Antibody swaps against a Microcystis DUF29 family protein

The target, a DUF29 family protein from Microcystis: MQSRKLSFLIQLLSHLLLYAYWNHPYYLPHWTDEIDNFRLELSLLFRSQVIYNHALERFGYCYQKALGKASRKSGLTLPVDCPWTIEKILDEDSLPG

The starting antibody Fv: VH: QVQLVQSGAEVKKPGASVKVSCKASGYTSKNFFMNWMRQAPGQGLEWMGWIINVKDTTTYADKFQGRVTFTLDTSISTAYMELSRLRSDDTAVYYCARVRYIYEDDYAVLDIWGQGTLVTVSS VL: DVVMTQSPLSLPVTLGQPASISCRSSQSVVDPIGKTLLHWYLQKPGQSPQLLIYLVSKRFSGVPDRFSGSGSGTDFTLKISRVEAEDVGVYYCMQLSEQGVTFGQGTKLEIK

The predicted pose of the binder on its target:
């Protein structure tokens, strides 16, 4: 199993959580750049339907890992359940508010 | 290399305005986080505020609120600081400084500063 | 607002001798995950400020190892183990938070 696709998804979710909930003005430009980079990488990998379907199957796992990373980094209590769909997080024109 | 190049020195009369430019060259400027500082002759550094093109977050230090405006033109990688209703005690060197992210420490610092722009306000 | 207070404001030093600069913040500069947001800059004569030390004790790239930073809470120190002629200038401590930037008053280091 390609662990690289799950790693990119975990990192994308982690950065989206930081962007949305920590909202630290000093780090926002960096997080936006990383979100763009991870979305690009995932768009290339998800040209394969098999890879995309596996990411869907593992989405809950990826969110829990991202939640752990973002919580440790920010010190914040973050949503237990993912507030976004996989389609929403991959939308290059969408940043949470 | 990444550099910040500021516009040239200015001489102004009291009551006028000045607009200082700060152009980033080298690498990406899609996301701008620019700080402005000034330094009066023989004095310390004074933060004026920052502008970020993400989430429209601009902050002016209380002392400059109402007299300073920061703008960005991301198409030419240039930040601007405009200070109005100039007084003689606004005579200073004005600096821009850009944030750099340090991956090893997961932290961002002000590591790149422009060369400074002397603004002289004299009656 | 956070106030940064440096001492001494003037520091004449004999070449080759150590130097020490103190910085005190009026309130904690620790972020929620425990990072202490305290940094040191040097402004050499006629130049823009340059970063020396970030996050209390981390030397920025290219900074000689004779520079070291320490401290915790609200009390911080920059040390130069052996002052060289190129170290002349004004040293600033600086805090950087999500609310803004505050500099100390500066410490002018001179060779006596």
């Amino acid at each position: 199993m390609q662990s690289r696709k799950l790693s990119f998804l975990i990192q994308l979710l982690s950065h989206l959580l930081l962007y949305a909930y920590w909202n630290h003005p000093y780090y926002l430009p960096h997080w936006t750049d990383e979100i763009d980079n991870f979305r690009l990488e995932l768009s290339l990998l998800f040209r394969s339907q098999v890879i995309y379907n596996h990411a869907l199957e593992r989405f809950g796992y990826c969110y829990q890992k991202a939640l752990g990373k973002a919580s440790r980094k920010s010190g914040l209590t973050l949503p237990v359940d993912c507030p976004w769909t996989i389609e929403k997080i991959l939308d290059e024109d969408s940043l949470p508010g | 290399q990444v550099q910040l190049v500021q516009s040239g020195a200015e001489v102004k009369k009291p009551g006028a305005s000045v607009k200082v430019s700060c152009k980033a060259s080298g690498y990406t400027s899609k996301n701008f986080f620019m700080n402005w500082m000034r330094q009066a002759p023989g004095q310390g550094l004074e933060w004026m505020g920052w502008i970020i093109n993400v989430k429209d977050t601009t902050t002016y230090a209380d002392k400059f609120q109402g007299r300073v405006t920061f703008t960005l033109d991301t198409s030419i990688s240039t930040a601007y600081m405009e200070l109005s209703r100039l007084r003689s005690d606004d005579t200073a060197v004005y600096y821009c400084a850009r944030v750099r992210y340090i991956y090893e420490d997961d932290y961002a610092v002000l590591d790149i500063w422009g060369q400074g722009t002397l603004v002289t306000v004299s009656s | 607002d956070v106030v940064m207070t440096q001492s001494p404001l003037s520091l004449p030093v004999t070449l080759g001798q150590p130097a020490s600069i103190s910085c005190r913040s009026s309130q904690s500069v620790v972020d929620p995950i425990g990072k202490t947001l305290l940094h040191w800059y040097l402004q050499k004569p006629g130049q823009s400020p340059q970063l020396l030390i970030y996050l209390v004790s981390k030397r920025f790239s290219g900074v000689p190892d004779r520079f070291s930073g320490s401290g915790s809470g609200t009390d911080f120190t920059l040390k130069i183990s052996r002052v060289e002629a190129e170290d002349v200038g004004v040293y600033y401590c600086m805090q950087l938070s999500e609310q803004g930037v505050t500099f100390g008053q500066g410490t002018k280091l001179e060779i006596k």

The site centers on the target's loop from N23 to Y26 and the helix that follows, with K73 and S74 contributed by another helix. It offers aromatic rings and prolines, bordered by acidic D33 and D36 and basic K73. Antibody residues are labelled heavy or light and numbered sequentially along each chain; unlabelled residues are the target's. All structures and binding changes here are computed predictions, not laboratory measurements. Each mutant is built on and compared with the incumbent, the best design so far.

The first mutant swaps heavy V to I at position 54, heavy K to W at 55 and light L to I at 96. The heavy pair touch Y19 and L28, the lysine also hydrogen-bonding to Y19 and N23, while the leucine touches Y26. It scores below the starting design. No reliable pose emerges; lost hydrogen bonds or added bulk may be responsible.

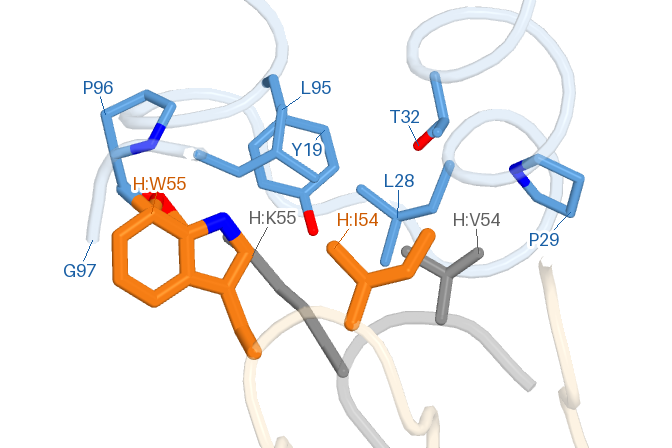
Heavy K to W at 55 and V to I at 54, old side chains gray and new orange, with target Y19 and L28 in blue. The close-ups each come from a single predicted structure, whose polar contacts are dashed; the text goes by what most predictions agree on, which may be fewer bonds.

The next changes heavy N to F at position 31, F to Y at 33 and Y to A at 101. The asparagine hydrogen-bonds to D33, the phenylalanine covers P25, Y26 and P29, and the tyrosine meets Y27 and H30. The calculation disfavors it. Its placement is uncertain, so no single swap can be blamed.

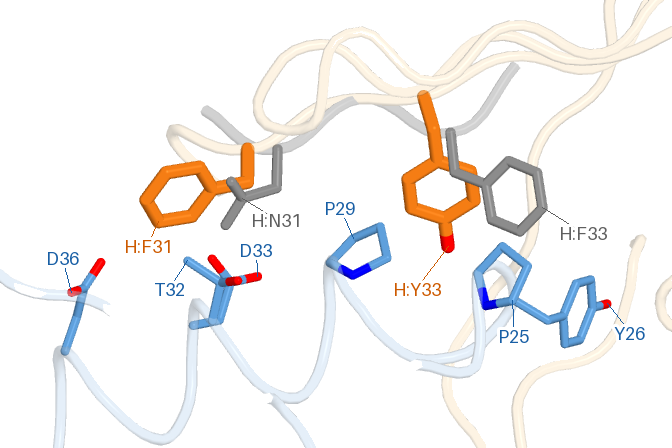
Heavy N to F at 31 and F to Y at 33, overlaid on the earlier pose, near target Y26, P29 and D33.

Heavy T to R at position 58 comes with light I to E at 33. The threonine has no lasting contact; the isoleucine rests against K73 and S74. The score is essentially level, and the incumbent stays. The glutamate forms a salt bridge with K73, perhaps offset by heavy-chain contacts lost at Y26, Y27 and K73.

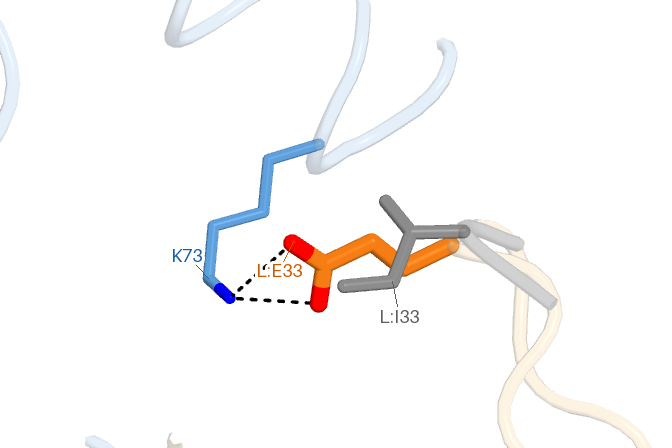
Light I to E at 33 beside target K73, with the old binder overlaid on the new pose.

Another mutant takes heavy Y to W at position 101, heavy Y to H at 107 and light L to H at 96. Between them, the old residues cover Y26, Y27 and H30. It scores about the same and is set aside. The tryptophan reaches W31, and hydrogen bonds form to H30 and Y27, but losses at Y26, L28 and K73 may cancel these gains.

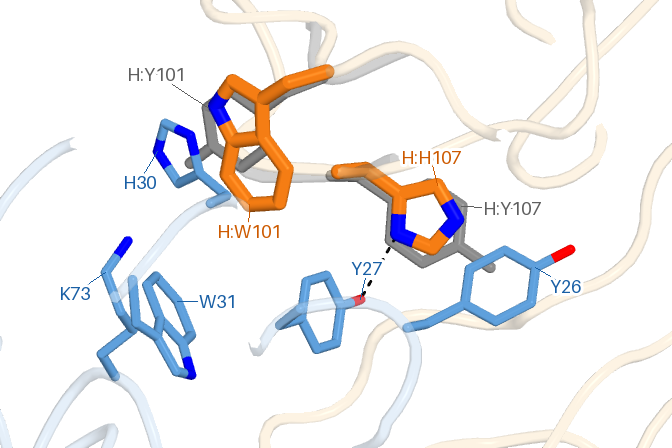
Heavy Y to W at 101 and Y to H at 107 among target Y26, Y27, H30 and W31.

Heavy F to L at position 33 is paired with heavy A to V at 108. The phenylalanine lies against P25, Y26 and P29; the alanine touches Y27 and bonds to Y26 through its backbone. The calculation favors the pair, which becomes the incumbent. Leucine keeps P25 and Y26, valine touches both tyrosines without the backbone bond, and heavy W50, I52 and V54 gain contacts. Redistributing nonpolar bulk may improve the seating.

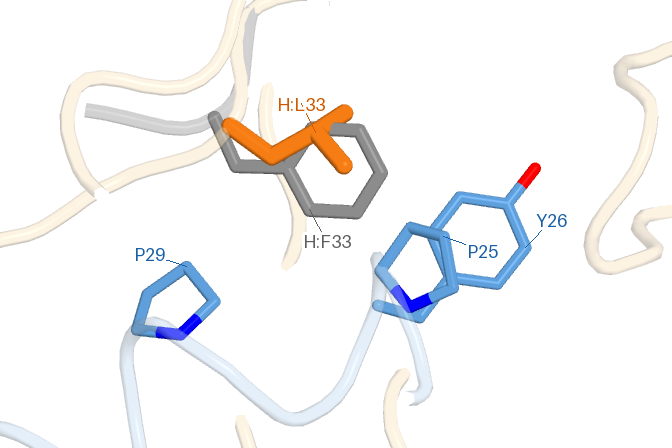
Heavy F to L at 33 with target P25, Y26 and P29.

Next come heavy L to N at position 33 and Y to L at 101. The leucine sits on P25 and Y26, the tyrosine on Y27 and H30. This mutant scores far below the incumbent and has no dependable pose. Polarity against nonpolar rings and the loss of an aromatic partner are both plausible costs.

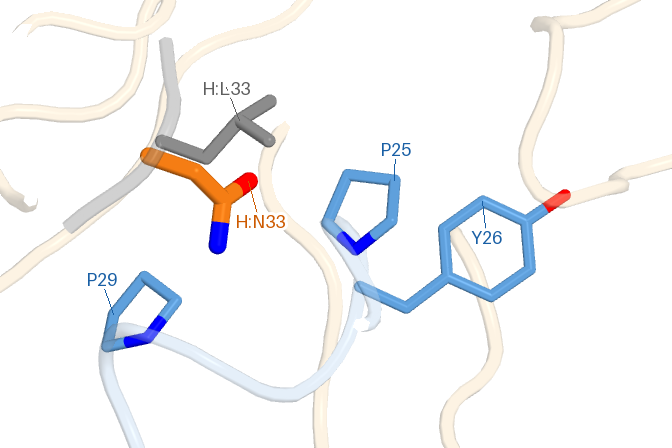
Heavy L to N at 33 with target P25, Y26 and P29.

One mutant combines heavy F to Y at position 32, heavy V to P at 99, light P to A at 32 and light I to E at 33. The heavy residues graze P29 and Y26 respectively, the light proline has no steady partner, and the isoleucine touches K73 and S74. It is superior by the score, and all four swaps are kept. Heavy P99 now presses on Y26 and light E33 pairs with K73. That salt bridge brought no net gain earlier, so it cannot take sole credit.

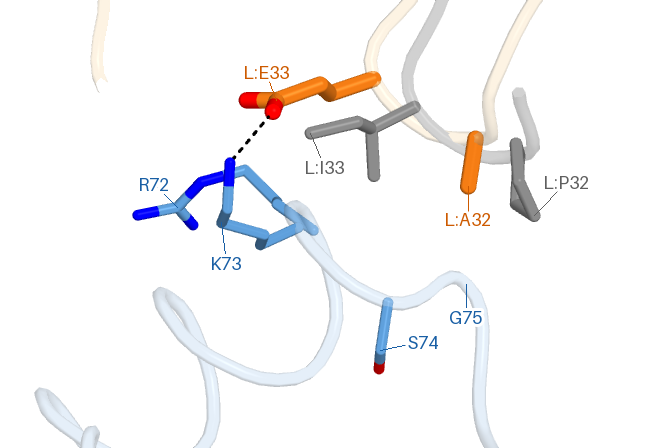
Light I to E at 33 and P to A at 32 near target R72 through G75, with the old binder overlaid on the new pose.

Heavy P to G at position 99 and light E to D at 33 revisit those contacts with Y26 and K73. The result is inferior by the score. Aspartate preserves the salt bridge while glycine leaves Y26, suggesting that lost packing or a looser loop is the cost.

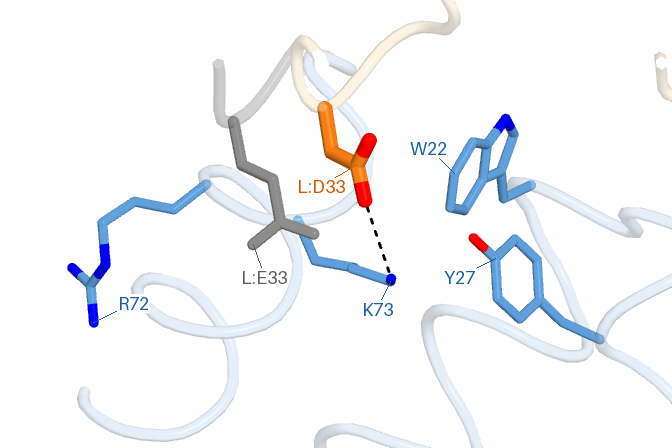
Light E to D at 33 with target W22, Y27 and K73.

Heavy L to I at position 110 joins light S to I at 97 and light Q to T at 99. The leucine brushes Y26, the serine brushes H24, and the glutamine has no stable contact. This mutant scores above the incumbent and replaces it. Heavy I110 settles against Y26, the only evident contact gain, though the light swaps could help by shaping their loop.

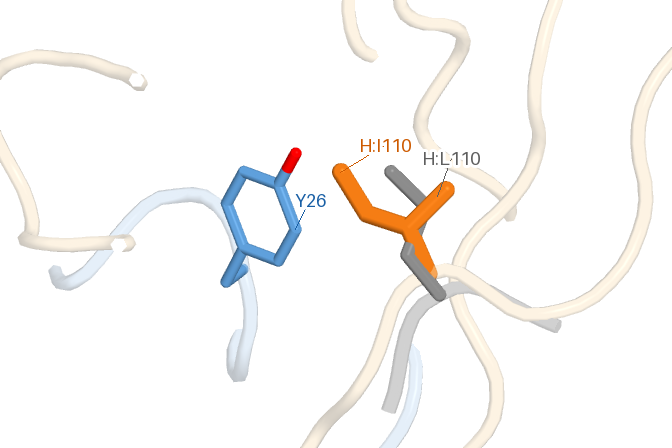
Heavy L to I at 110 beside target Y26.

The next swaps are heavy I to D at position 52 and light K to N at 35. The isoleucine spans P25, L28 and P29; the lysine sits near the like-charged K73. The calculation disfavors them. Neither new residue holds a contact, and a charge beside that nonpolar patch probably outweighs any relief from repulsion.

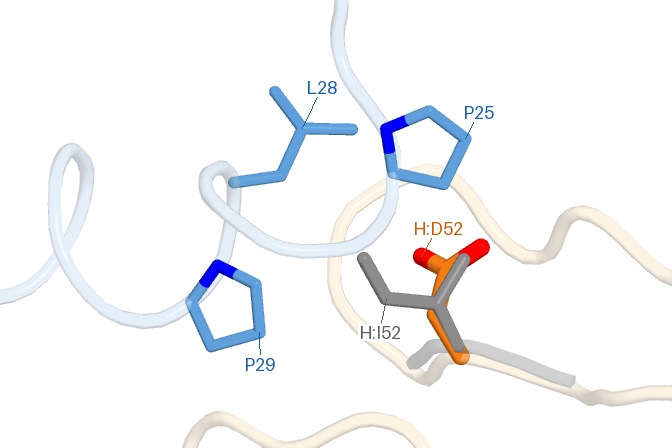
Heavy I to D at 52 with target P25, L28 and P29.

Heavy N to D at position 31 accompanies light E to Q at 33. The asparagine touches P29 and T32 and bonds to D33; the glutamate pairs with K73. This mutant is far inferior by the score. Aspartate holds only T32, glutamine touches K73 without a salt bridge, and heavy I52 and V54 lose packing. Repulsion from D33 and D36 is a likely contributor.

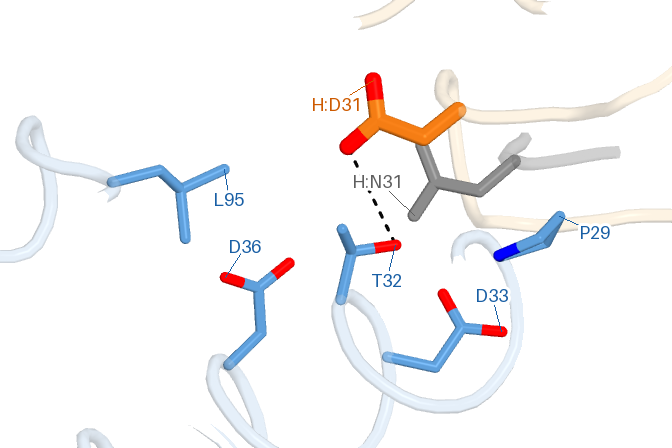
Heavy N to D at 31 near target T32, D33 and D36.

Another mutant makes heavy V to D at position 108, heavy D to A at 111 and light E to T at 98. The valine lies on Y26 and Y27, the aspartate has no regular partner, and the glutamate touches H24. It is strongly disfavored by the calculation. No trustworthy pose results; burying charge against the tyrosines is one possible cause.

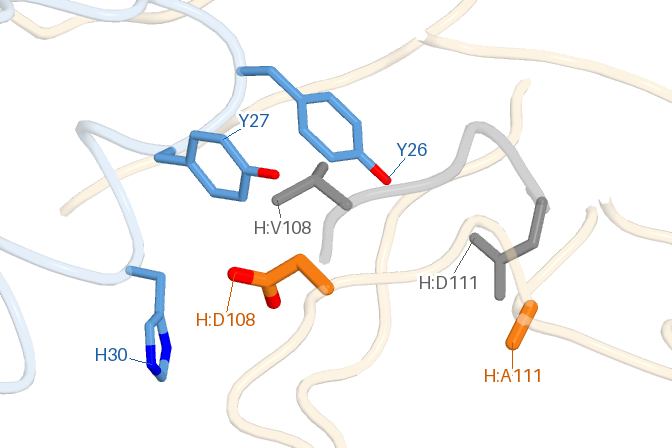
Heavy V to D at 108 and D to A at 111 with target Y26, Y27 and H30.

Heavy N to K at position 31 is tried with heavy T to Q at 57. The asparagine contacts P29, T32 and D33, while the threonine skims P25. The score hardly moves, and neither swap is kept. Lysine retains the packing but not the D33 bond, which glutamine's new hydrogen bond to N23 may balance.

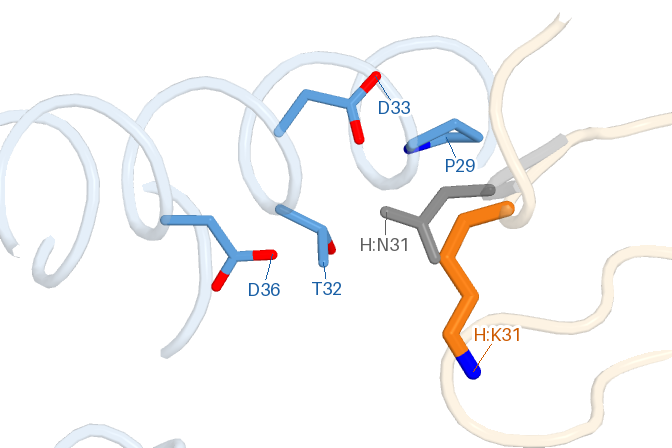
Heavy N to K at 31 near target P29, T32 and D33.

Then come heavy I to S at position 52, light E to Q at 33 and light E to D at 98. The isoleucine covers P25, L28 and P29, and the glutamates meet K73 and H24 respectively. The mutant roughly ties with the incumbent, which stays. Those contacts vanish, but glutamine finds W22 and the S74 backbone, and the heavy chain gains holds on Y27 and G97, possibly compensating.

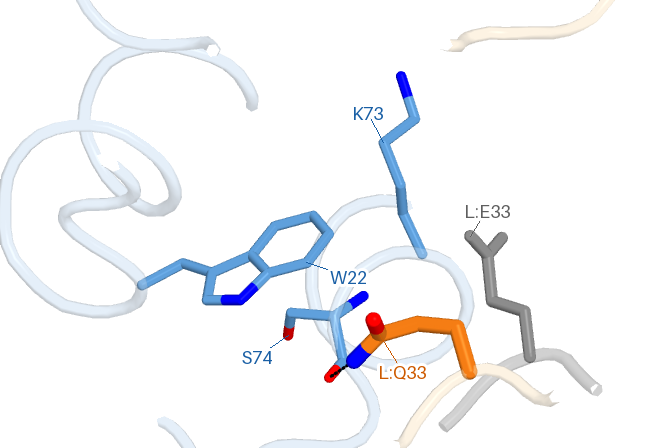
Light E to Q at 33 near target W22, K73 and S74, with the old binder overlaid on the new pose.

A heavy-chain mutant swaps N to W at position 31, L to K at 33, I to L at 52 and P to Y at 99. The old residues line the stretch from P25 to D33. It scores far below the incumbent and cannot be placed with confidence. Crowding by the large rings, or charge against P25 and Y26, could explain this.

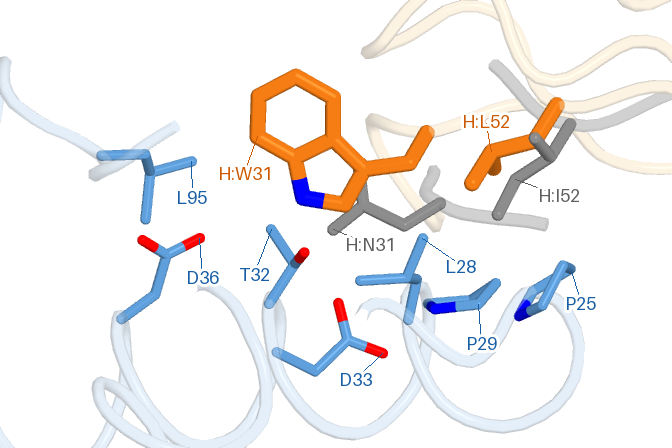
Heavy N to W at 31 and I to L at 52, overlaid on the earlier pose, near target P25, L28, P29 and T32.

Heavy N to K at position 31 returns, now with light V to P at 101. The asparagine meets P29, T32 and D33; the valine only grazes Y26. The calculation favors this mutant, and both swaps carry forward. Lysine keeps just P29 and proline still grazes Y26, but light T99 gains P25 and a backbone hydrogen bond to Y26. Proline may be organizing that loop, although it is never tested alone.

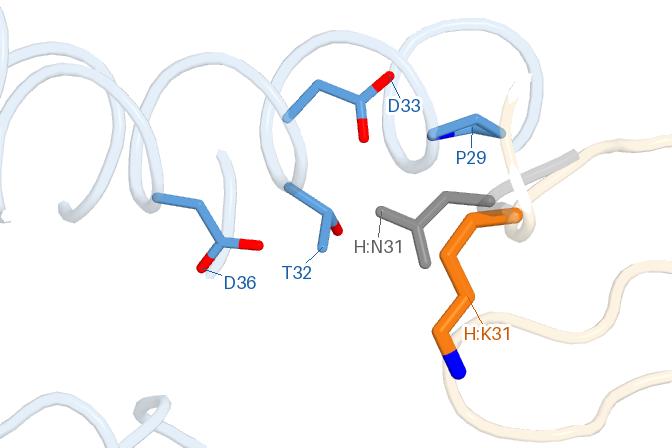
Heavy N to K at 31 with target P29, T32, D33 and D36.

Heavy Y to M at position 32 and D to G at 106 come with light E to R at 33. The tyrosine skims P29, and both acids form salt bridges with K73. By the score, this mutant is far inferior. Arginine reaches W22, Y27 and the K73 backbone, yet both bridges are gone. Leaving K73 beside a positive charge probably costs more than these contacts return.

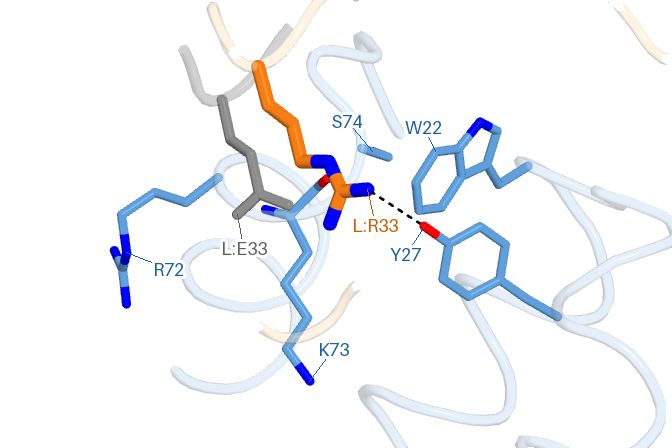
Light E to R at 33 among target W22, Y27, R72 and K73.

The best design carries heavy K31, Y32, L33, P99, V108 and I110, with light A32, E33, I97, T99 and P101. It scores far above the start, and its interface is confidently predicted.

Its sequence: VH: QVQLVQSGAEVKKPGASVKVSCKASGYTSKKYLMNWMRQAPGQGLEWMGWIINVKDTTTYADKFQGRVTFTLDTSISTAYMELSRLRSDDTAVYYCARPRYIYEDDYVVIDIWGQGTLVTVSS VL: DVVMTQSPLSLPVTLGQPASISCRSSQSVVDAEGKTLLHWYLQKPGQSPQLLIYLVSKRFSGVPDRFSGSGSGTDFTLKISRVEAEDVGVYYCMQLIETGPTFGQGTKLEIK

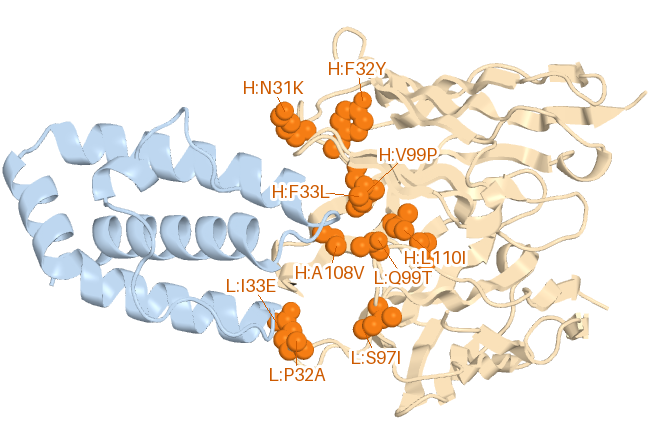
The final complex, target pale blue and antibody pale orange, with side chains changed from the start as orange spheres.

The predictions favor enclosing Y26 with compact nonpolar side chains at heavy 33, 99, 108 and 110 and light 96, supported by hydrogen bonds from heavy N35 and the light T99 backbone. The best design keeps aromatic heavy Y101 and Y103 on H30, heavy K55 bonded to Y19 and N23, and nonpolar heavy W50, I52 and V54 across P25, L28 and P29, though serine at heavy 52 is tolerated in one combination. K73 is best served by acids at heavy 106 and light 33, with the latter sometimes replaceable by glutamine. Heavy 31 accepts asparagine or lysine. Because the swaps come in groups, the cautions are inferences: avoid acids at heavy 31, 52 and 108, polar residues at heavy 33, large rings at heavy 31, glycine or tyrosine at heavy 99, and stripping K73 of both acidic partners.